# Reading a Nanobody Interface on a ParE-like Toxin, Swap by Swap

The surface this binder covers is part strand, part helix. One exposed strand offers its backbone for pairing, and the helices beside it supply a greasy patch of aromatic and aliphatic side chains ringed by acidic and basic ones. The target is a ParE-like toxin of a type II ParDE toxin-antitoxin system, from Lacibacter, and the binder is a nanobody. Every complex described here is modelled, and every binding outcome is a prediction computed from such models, not a measurement.

Target sequence: MAFKLIVRSDVWTDVESAVDWYDHEVSGLGQRFFHSFEESAKKIVQNPYHYSFITKNVRRCPIKRFPYSILYITEESNIFILAVINRRRSNAYIRKRVK

Starting binder sequence: QVQLVESGGGSVQAGGSLRLSCAASGSTSSIYAMGWFRQAPGKEREGVAALSSDGVIIYYADSVKGRFTVSLDNAKNTVYLQMNSLKPEDTALYYCAAVTNSFTKWGRAGSYDYWGQGTQVTVSA

Predicted starting complex, target first:
Amino acid sequence: MAFKLIVRSDVWTDVESAVDWYDHEVSGLGQRFFHSFEESAKKIVQNPYHYSFITKNVRRCPIKRFPYSILYITEESNIFILAVINRRRSNAYIRKRVK
Amino acid sequence: QVQLVESGGGSVQAGGSLRLSCAASGSTSSIYAMGWFRQAPGKEREGVAALSSDGVIIYYADSVKGRFTVSLDNAKNTVYLQMNSLKPEDTALYYCAAVTNSFTKWGRAGSYDYWGQGTQVTVSA
């Protein structure tokens, strides 16, 4: 069964902000962040139920080589990305983003 | 050398639905992502929805969340935009766009290399 991974613009803003931040630090680093995000997203698609719940029905997949995580839920054959956040964010912030 | 042809535009009343199509031809195997953009009179062109060429990763603008669905028919090299619960604010010229290189700014028009001619969507109150 083929899953689709859906990224809304508010979540895409998370990704673009991280890309922009890393590019300001080192030219080209934002592209490497984006590549790691894509790799992690495709790992979720390959095994959507592998990653542990962080709260309720929300699962957390770490982004390799960067201190970010993908927060998502699964519904039928869809994976909905709820947030892409720095892992240092508080539990209160996380709960707010995944509502 | 990618060519994009949109169709399916028209006039509907608020709350109605339309389905836009974008047929791609030419060097379609080189396409990394395809997307839908719209431009209302006096406004800048804005991203609406986009998807990777394998259909796996999908982007939506906040303004269309839950109302629009983008999908891909690989057999026909055709991308669709199903627009439901249309509002007068959705009135715009809708463009299909494609890019052949990996990029990070899927909602930004400047990142796309190939464009269709556009199809008009008009939503009356």

Residues are numbered sequentially along each chain, so binder numbers may differ from standard antibody schemes.

In the starting model, binder CDR2 runs along target strand residues Lys4 to Arg8, with Ile58 forming backbone H-bonds with Leu5 and Val7. Binder CDR3 lies over the helices, near target Trp12, Glu16, Val19, Asp20 and Phe34. Binder Tyr32, in CDR1, H-bonds to target Glu38. This starting design is the first baseline; a variant replaces it only if it is predicted to bind better.

## 1. p.Tyr59Ile

Q: Binder Tyr59 sits in CDR2, where its ring lies against target Ser9 and Trp12. Evaluate the effect of p.Tyr59Ile on the predicted affinity of the binder for the target.

A: Predicted affinity increases, by a large margin, and this variant becomes the baseline. Ile59 now rests against target Val7 and Trp12. An aliphatic side chain probably suits this nonpolar pair better than tyrosine with its polar hydroxyl. The gain comes even though the salt bridge from binder Arg108 to target Glu16 is absent from the new model.

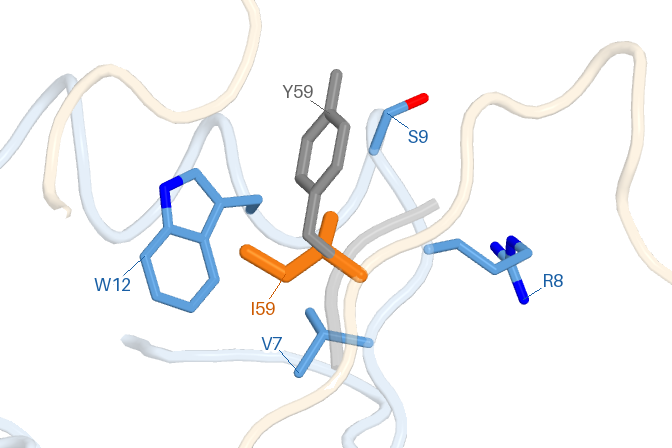
Close-up of p.Tyr59Ile, with the old side chain in gray, the new one in orange, and target residues Val7, Arg8, Ser9 and Trp12 in blue. The close-ups each come from a single predicted structure, whose polar contacts are dashed; the text counts only contacts that most of the models share.

## 2. p.Phe103Trp/p.Thr104Ile

Q: Both swaps fall in CDR3. Phe103 touches target Phe34, while Thr104 makes a backbone H-bond to Trp12 and sits against Val19 and Phe34. Does the p.Phe103Trp/p.Thr104Ile variant lose predicted affinity for the target?

A: No, it is predicted to gain affinity, and it becomes the baseline. Trp103 reaches both Trp12 and Phe34 and adds an H-bond to Glu38. Ile104 keeps the backbone H-bond and now also contacts Glu16. More nonpolar surface against Val19 and Phe34 likely helps, though the two swaps arrive together and can't be credited separately.

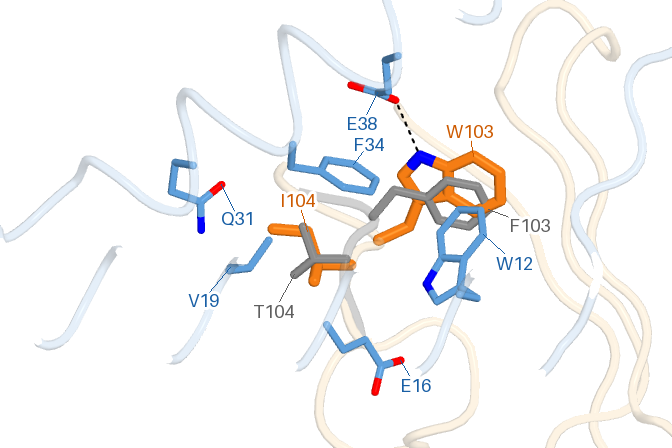
Close-up of p.Thr104Ile and p.Phe103Trp with target residues Trp12, Glu16, Val19, Gln31, Phe34 and Glu38.

## 3. p.Ile59Tyr/p.Lys105Tyr

Q: The first swap returns CDR2 position 59 to tyrosine, replacing an isoleucine that touches target Val7 and Trp12. The second removes CDR3 Lys105, which forms a salt bridge with target Asp20. Assess whether p.Ile59Tyr/p.Lys105Tyr damages predicted binding to the target.

A: It does; binding is predicted to suffer badly, and the baseline stands. Tyr59 touches the same two residues as Ile59. Tyr105 replaces the salt bridge with an H-bond to Asp20 and contacts Glu16. Nearby, Trp103 loses Trp12 and Glu38, and Ile104 loses its backbone H-bond. Giving up a positive charge in an acidic corner is a likely cost, but the swaps aren't separated.

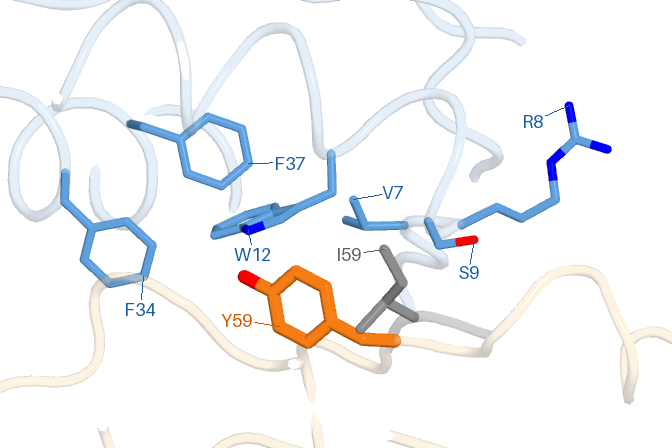
Close-up of p.Ile59Tyr with target residues Val7, Arg8, Ser9, Trp12, Phe34 and Phe37.

## 4. p.Tyr32Asp/p.Ile58Ala/p.Ser102Gly

Q: Tyr32 in CDR1 H-bonds to target Glu38 and lies against it. Ile58 in CDR2 covers Lys4 and makes backbone H-bonds with Leu5 and Val7. Ser102 in CDR3 is only marginally near Gln31. Would p.Tyr32Asp/p.Ile58Ala/p.Ser102Gly be considered an affinity-maturing change?

A: No, it is predicted to erode affinity, and the baseline stands. Asp32 and Gly102 hold no steady contact with the target, while Ala58 keeps its backbone H-bonds and its touch on Lys4. One plausible reason is that Asp32 brings a negative charge towards the equally negative Glu38.

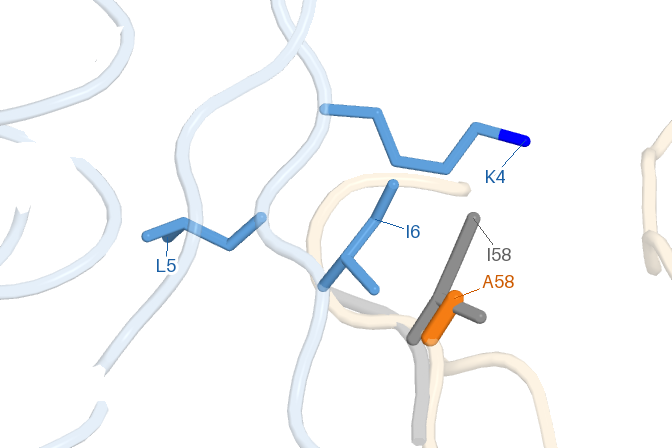
Close-up of p.Ile58Ala with target residues Lys4, Leu5 and Ile6.

## 5. p.Ile58Tyr/p.Ile59Pro/p.Trp106Phe

Q: Ile58 pairs through its backbone with target Leu5 and Val7, and its neighbour Ile59 touches Val7 and Trp12. Trp106, in CDR3, also lies against Trp12. What does p.Ile58Tyr/p.Ile59Pro/p.Trp106Phe do to the predicted strength of the complex?

A: It is predicted to weaken it greatly, and the baseline stands. The model can't place the three new side chains reliably, so there are no trustworthy contacts to explain the loss or to say which swap matters most.

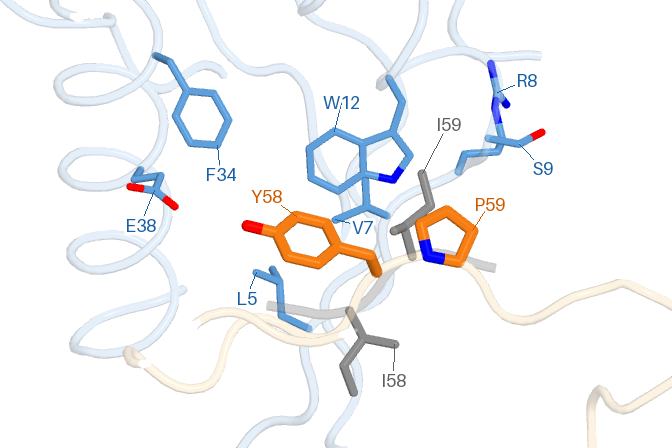
Close-up of p.Ile58Tyr and p.Ile59Pro with target residues Leu5, Val7, Arg8, Ser9, Trp12, Phe34 and Glu38.

## 6. p.Asp54Ser/p.Gly55Ile/p.Ile104Val

Q: In CDR2, Asp54 forms a salt bridge with target Lys42, and Gly55 makes a backbone H-bond to Lys4. In CDR3, Ile104 holds Trp12 through a backbone H-bond and sits against Glu16, Val19 and Phe34. Does the p.Asp54Ser/p.Gly55Ile/p.Ile104Val variant represent a predicted improvement in binding?

A: No, a regression is predicted, and the baseline stands. Ser54 has no steady partner. Ile55 leans on Lys42 but no longer H-bonds to Lys4. Val104 keeps every contact of Ile104, so the trouble more likely lies in CDR2, where a bulky side chain in place of glycine may disturb the backbone contact.

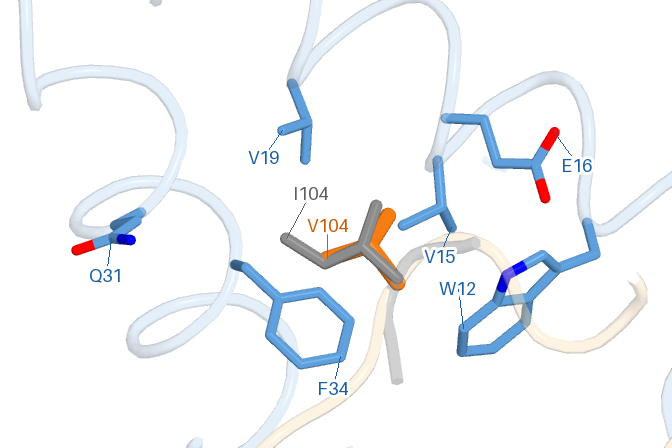
Close-up of p.Ile104Val with target residues Trp12, Val15, Glu16, Val19, Gln31 and Phe34.

## 7. p.Gly55Arg/p.Ile59Leu/p.Ile104Val

Q: Gly55 again starts with its backbone H-bond to target Lys4, Ile59 with Val7 and Trp12, and Ile104 with its backbone H-bond to Trp12 and its contacts to Glu16, Val19 and Phe34. Evaluate the effect of p.Gly55Arg/p.Ile59Leu/p.Ile104Val on predicted affinity.

A: Predicted affinity decreases sharply, and the baseline stands. Arg55 finds no steady partner, and Leu59 touches the same residues as Ile59. Val104 now only grazes Phe34, its backbone H-bond gone. Arginine's positive charge is probably unwelcome near Lys4 and Lys42, although the three swaps can't be untangled.

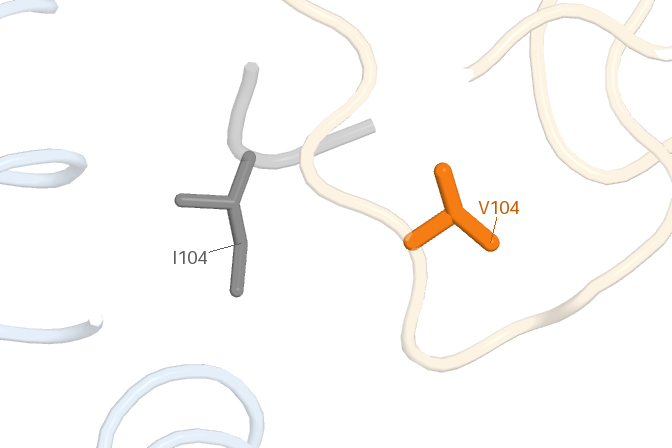
Close-up of p.Ile104Val, with the old binder laid onto the new pose and no target residue close enough to be drawn.

## 8. p.Ile57Phe/p.Ile104Tyr

Q: Ile57, in CDR2, rests on target Lys42. Ile104, in CDR3, has its backbone H-bond to Trp12 and touches Glu16, Val19 and Phe34. Does the p.Ile57Phe/p.Ile104Tyr variant lose predicted affinity for the target?

A: Yes, a large loss is predicted, and the baseline stands. Yet Phe57 gains contacts, reaching Leu5, Trp12, Phe37, Glu38 and Ala41, and Tyr104 keeps all but Glu16. Meanwhile Trp103 loses both Trp12 and its H-bond to Glu38. The larger rings may crowd their neighbours, so more contact at one position need not mean a better interface.

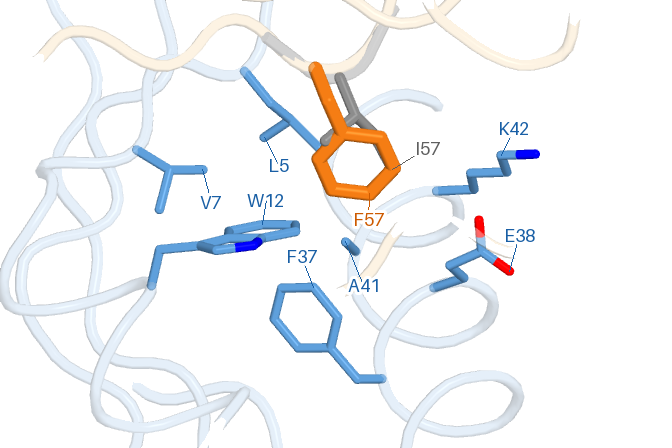
Close-up of p.Ile57Phe with target residues Leu5, Val7, Trp12, Phe37, Glu38, Ala41 and Lys42.

## 9. p.Asp54Tyr/p.Ile58Tyr/p.Ile104Asn

Q: Asp54 pairs with target Lys42, Ile58 with the backbone of Leu5 and Val7, and Ile104 with the Trp12 region, including Val19 and Phe34. Assess whether p.Asp54Tyr/p.Ile58Tyr/p.Ile104Asn damages predicted binding.

A: It does; binding is predicted to suffer heavily, and the baseline stands. None of the new side chains has a dependable position, so the contacts can't explain the result. Polar Asn104 is likely a poor match for Val19 and Phe34, but that is only one of three changes.

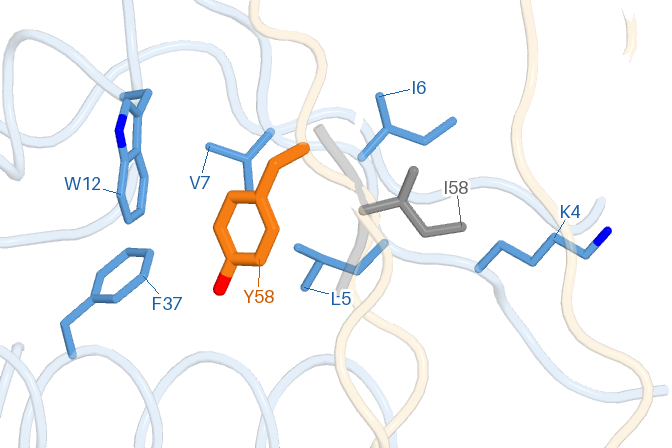
Close-up of p.Ile58Tyr with target residues Lys4, Leu5, Ile6, Val7, Trp12 and Phe37.

## 10. p.Tyr32Trp/p.Gly55Asn/p.Ile57Ser

Q: Tyr32 H-bonds to target Glu38 from CDR1. In CDR2, Gly55 makes its backbone H-bond to Lys4, and Ile57 lies on Lys42. Would p.Tyr32Trp/p.Gly55Asn/p.Ile57Ser be considered an affinity-maturing change?

A: No, it is predicted to erode affinity severely, and the baseline stands. Once more the model gives no dependable placement for the new residues. Small, polar Ser57 probably offers too little nonpolar surface, but the shares of the three swaps remain unknown.

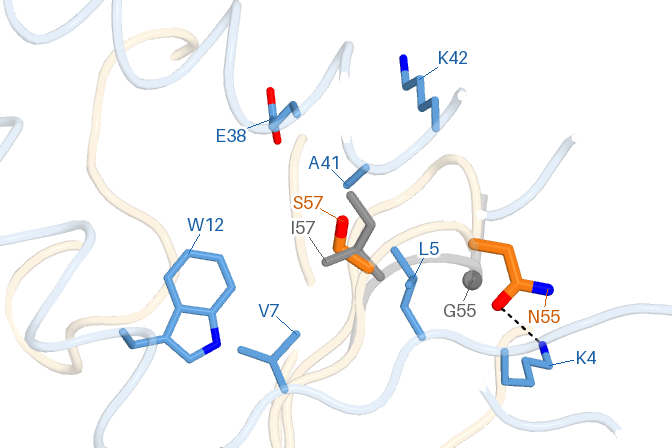
Close-up of p.Ile57Ser and p.Gly55Asn with target residues Lys4, Leu5, Val7, Trp12, Glu38, Ala41 and Lys42.

## 11. p.Val56Ile/p.Trp103Asn/p.Ile104Pro

Q: Val56, in CDR2, pairs by backbone with target Leu5 and touches Val45. In CDR3, Trp103 contacts Trp12 and Phe34 and H-bonds to Glu38, while Ile104 has its backbone H-bond to Trp12 and touches Glu16, Val19 and Phe34. What does p.Val56Ile/p.Trp103Asn/p.Ile104Pro do to the predicted strength of the complex?

A: It is predicted to strengthen it, and this variant becomes the baseline. Ile56 keeps its backbone pairing and reaches Leu5, Lys42 and Val45. Asn103 is left with a marginal touch on Phe34, while Pro104 keeps the backbone H-bond, Val19 and Phe34. Elsewhere, Ile57 now meets Leu5 and Trp12, and Asp62 forms a salt bridge with Arg8, though Asp54 loses Lys42. The extra nonpolar reach of Ile56 is a likely contributor, not a proven one.

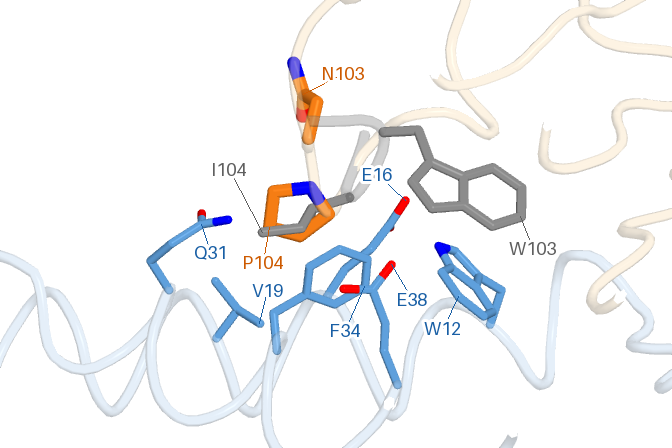
Close-up of p.Ile104Pro and p.Trp103Asn with target residues Trp12, Glu16, Val19, Gln31, Phe34 and Glu38.

## 12. p.Ile59Met/p.Pro104Tyr/p.Arg108Asn

Q: In the current baseline, Ile59 touches target Ser9 and Trp12, Pro104 has its backbone H-bond to Trp12 and sits against Val19 and Phe34, and CDR3 Arg108 forms a salt bridge with Glu16. Does the p.Ile59Met/p.Pro104Tyr/p.Arg108Asn variant represent a predicted improvement?

A: No, a large regression is predicted, and the baseline stands. Met59 keeps only Trp12. Tyr104 actually gains, adding Glu16, Gln31 and an H-bond to Asp20. Asn108 has no steady contact: uncharged, it can't replace the salt bridge to Glu16, which may be part of the cost.

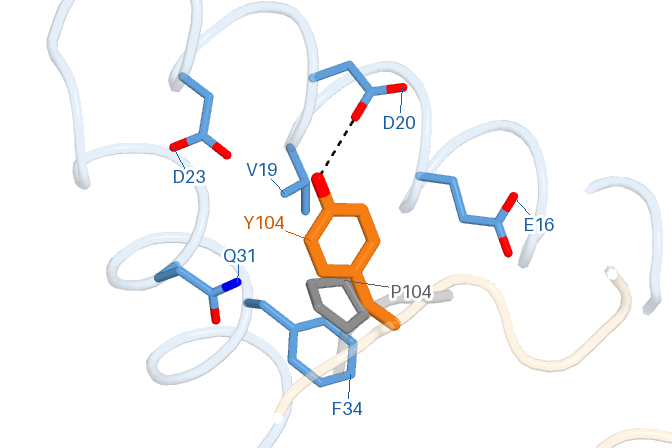
Close-up of p.Pro104Tyr with target residues Glu16, Val19, Asp20, Asp23, Gln31 and Phe34.

## 13. p.Asp54Asn/p.Ile57Met/p.Ser102Arg

Q: Asp54 is now only marginally near target Lys42. Ile57 sits against Leu5 and Trp12, and Ser102 H-bonds to Gln31. Evaluate the effect of p.Asp54Asn/p.Ile57Met/p.Ser102Arg on predicted affinity.

A: No discernible effect on affinity is predicted, so the baseline stands. Asn54 has no steady contact, and Met57 keeps Leu5 and Trp12 while adding Phe37. Arg102 gives up Gln31 but touches Phe34 and His35 and forms a salt bridge with Glu38. That new charge pairing may offset small losses, such as Ile58 leaving Lys4.

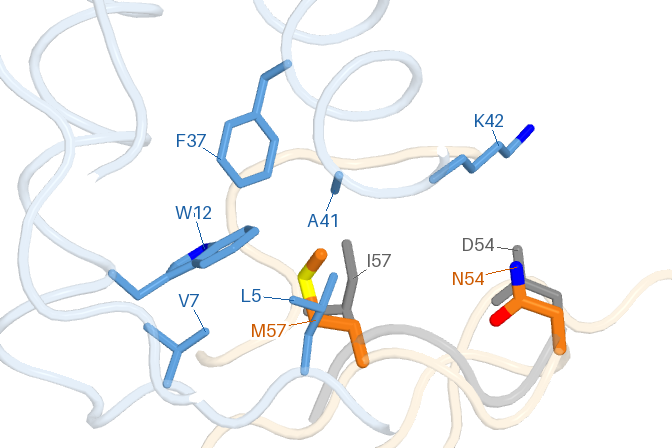
Close-up of p.Ile57Met and p.Asp54Asn with target residues Leu5, Val7, Trp12, Phe37, Ala41 and Lys42.

## 14. p.Ile57Tyr/p.Ile58Phe/p.Ile59Pro

Q: Three neighbouring CDR2 isoleucines change at once. Ile57 touches target Leu5 and Trp12, Ile58 covers Lys4 and pairs by backbone with Leu5 and Val7, and Ile59 touches Ser9 and Trp12. Does the p.Ile57Tyr/p.Ile58Phe/p.Ile59Pro variant lose predicted affinity?

A: Yes, a large loss is predicted, and the baseline stands. Tyr57 takes over the backbone H-bonds with Leu5 and Val7 and touches Ile6. Phe58 moves to Arg8, Ser9 and Trp12, and Pro59 to Ile6 and Arg8. Gly55 loses its H-bond to Lys4, and Tyr60 loses one to Ser9. Two bulky rings and a rigid proline probably upset the strand pairing.

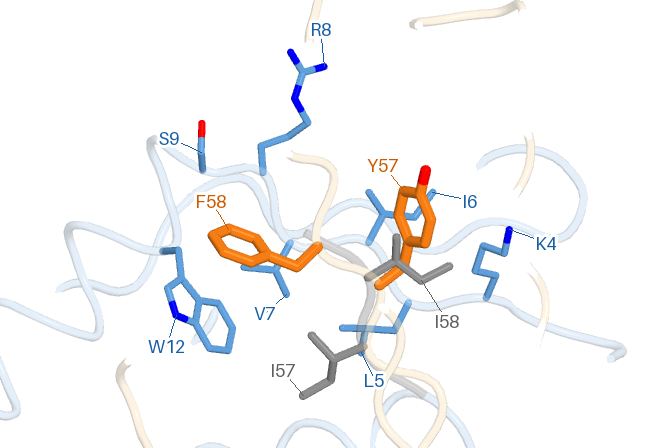
Close-up of p.Ile57Tyr and p.Ile58Phe with target residues Lys4, Leu5, Ile6, Val7, Arg8, Ser9 and Trp12.

## 15. p.Pro104Met/p.Arg108Asn

Q: Pro104 holds target Trp12 by a backbone H-bond and sits against Val19 and Phe34; Arg108 forms its salt bridge with Glu16. Assess whether p.Pro104Met/p.Arg108Asn damages predicted binding.

A: It does; binding is predicted to suffer greatly, and the baseline stands. Met104 touches Val19, Gln31 and Phe34 but loses the backbone H-bond, and Asn108 again has no steady contact. The missing charge pair with Glu16 is a reasonable suspect, alongside the change at 104.

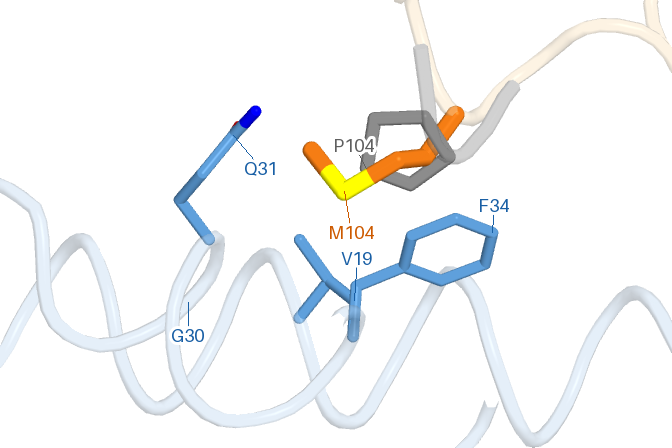
Close-up of p.Pro104Met with target residues Val19, Gly30, Gln31 and Phe34.

## 16. p.Ile56Met/p.Ile59Trp/p.Asn103Trp

Q: Ile56 pairs by backbone with target Leu5 and covers Leu5, Lys42 and Val45. Ile59 touches Ser9 and Trp12, and Asn103 is marginally near Phe34. Would p.Ile56Met/p.Ile59Trp/p.Asn103Trp be considered an affinity-maturing change?

A: No, it is predicted to erode affinity severely, and the baseline stands. The new side chains can't be placed with confidence, so the contacts offer no explanation and no single swap can be blamed.

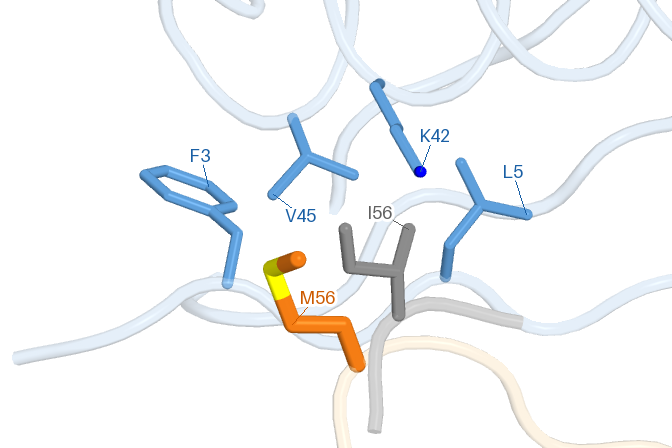
Close-up of p.Ile56Met with target residues Phe3, Leu5, Lys42 and Val45.

## The best design

The best predicted design is the variant from section 11. It differs from the start by p.Tyr59Ile, p.Val56Ile, p.Phe103Asn and p.Thr104Pro, and its predicted binding is far better than the starting design's.

Final binder sequence: QVQLVESGGGSVQAGGSLRLSCAASGSTSSIYAMGWFRQAPGKEREGVAALSSDGIIIIYADSVKGRFTVSLDNAKNTVYLQMNSLKPEDTALYYCAAVTNSNPKWGRAGSYDYWGQGTQVTVSA

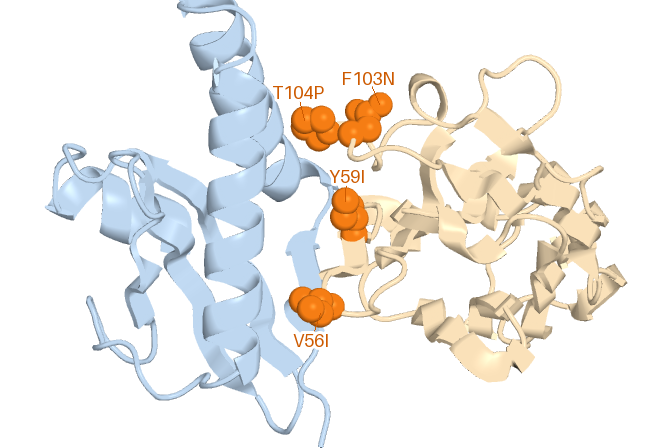
The whole final complex, with the target in pale blue, the binder in pale orange, and the side chains that differ from the start shown as orange spheres.

## What this target wants from a binder

The predictions favor a CDR2 edge that pairs with target strand residues Lys4 to Ser9 and presents compact aliphatic side chains. Position 59 gives the clearest lesson, because tyrosine to isoleucine was tested alone and helped greatly. Tyrosine, leucine, methionine, proline and tryptophan there appear only in losing combinations. Isoleucine also looks best at 58, where alanine, tyrosine and phenylalanine all came with losses. At 56, isoleucine arrived with a gain. Position 57 seems to tolerate methionine, but not clearly phenylalanine, tyrosine or serine. Glycine is the safer choice at 55, since every replacement accompanied a loss.

In CDR3, position 104 favors a nonpolar residue against target Val19 and Phe34, with its backbone H-bonded to Trp12. Isoleucine and then proline came with gains, yet valine, methionine, tyrosine and asparagine did not. Keep Lys105 facing Asp20 and Arg108 facing Glu16: losing either positive charge always accompanied a large predicted loss, though never in isolation. Trp106 against Trp12 and Tyr32 near Glu38 are also worth keeping, on similarly shared evidence.

Other positions look more forgiving. Asp54 can become asparagine, and Ser102 arginine, within a variant predicted to bind about equally well. Position 103 is ambiguous, since tryptophan and asparagine each arrived with a gain.

What to avoid, then, is bulky aromatics or proline in the 57 to 59 stretch, a side chain at 55, and negative charge near Glu38. Nor should contacts simply be counted: several variants gained them and were still predicted to bind worse.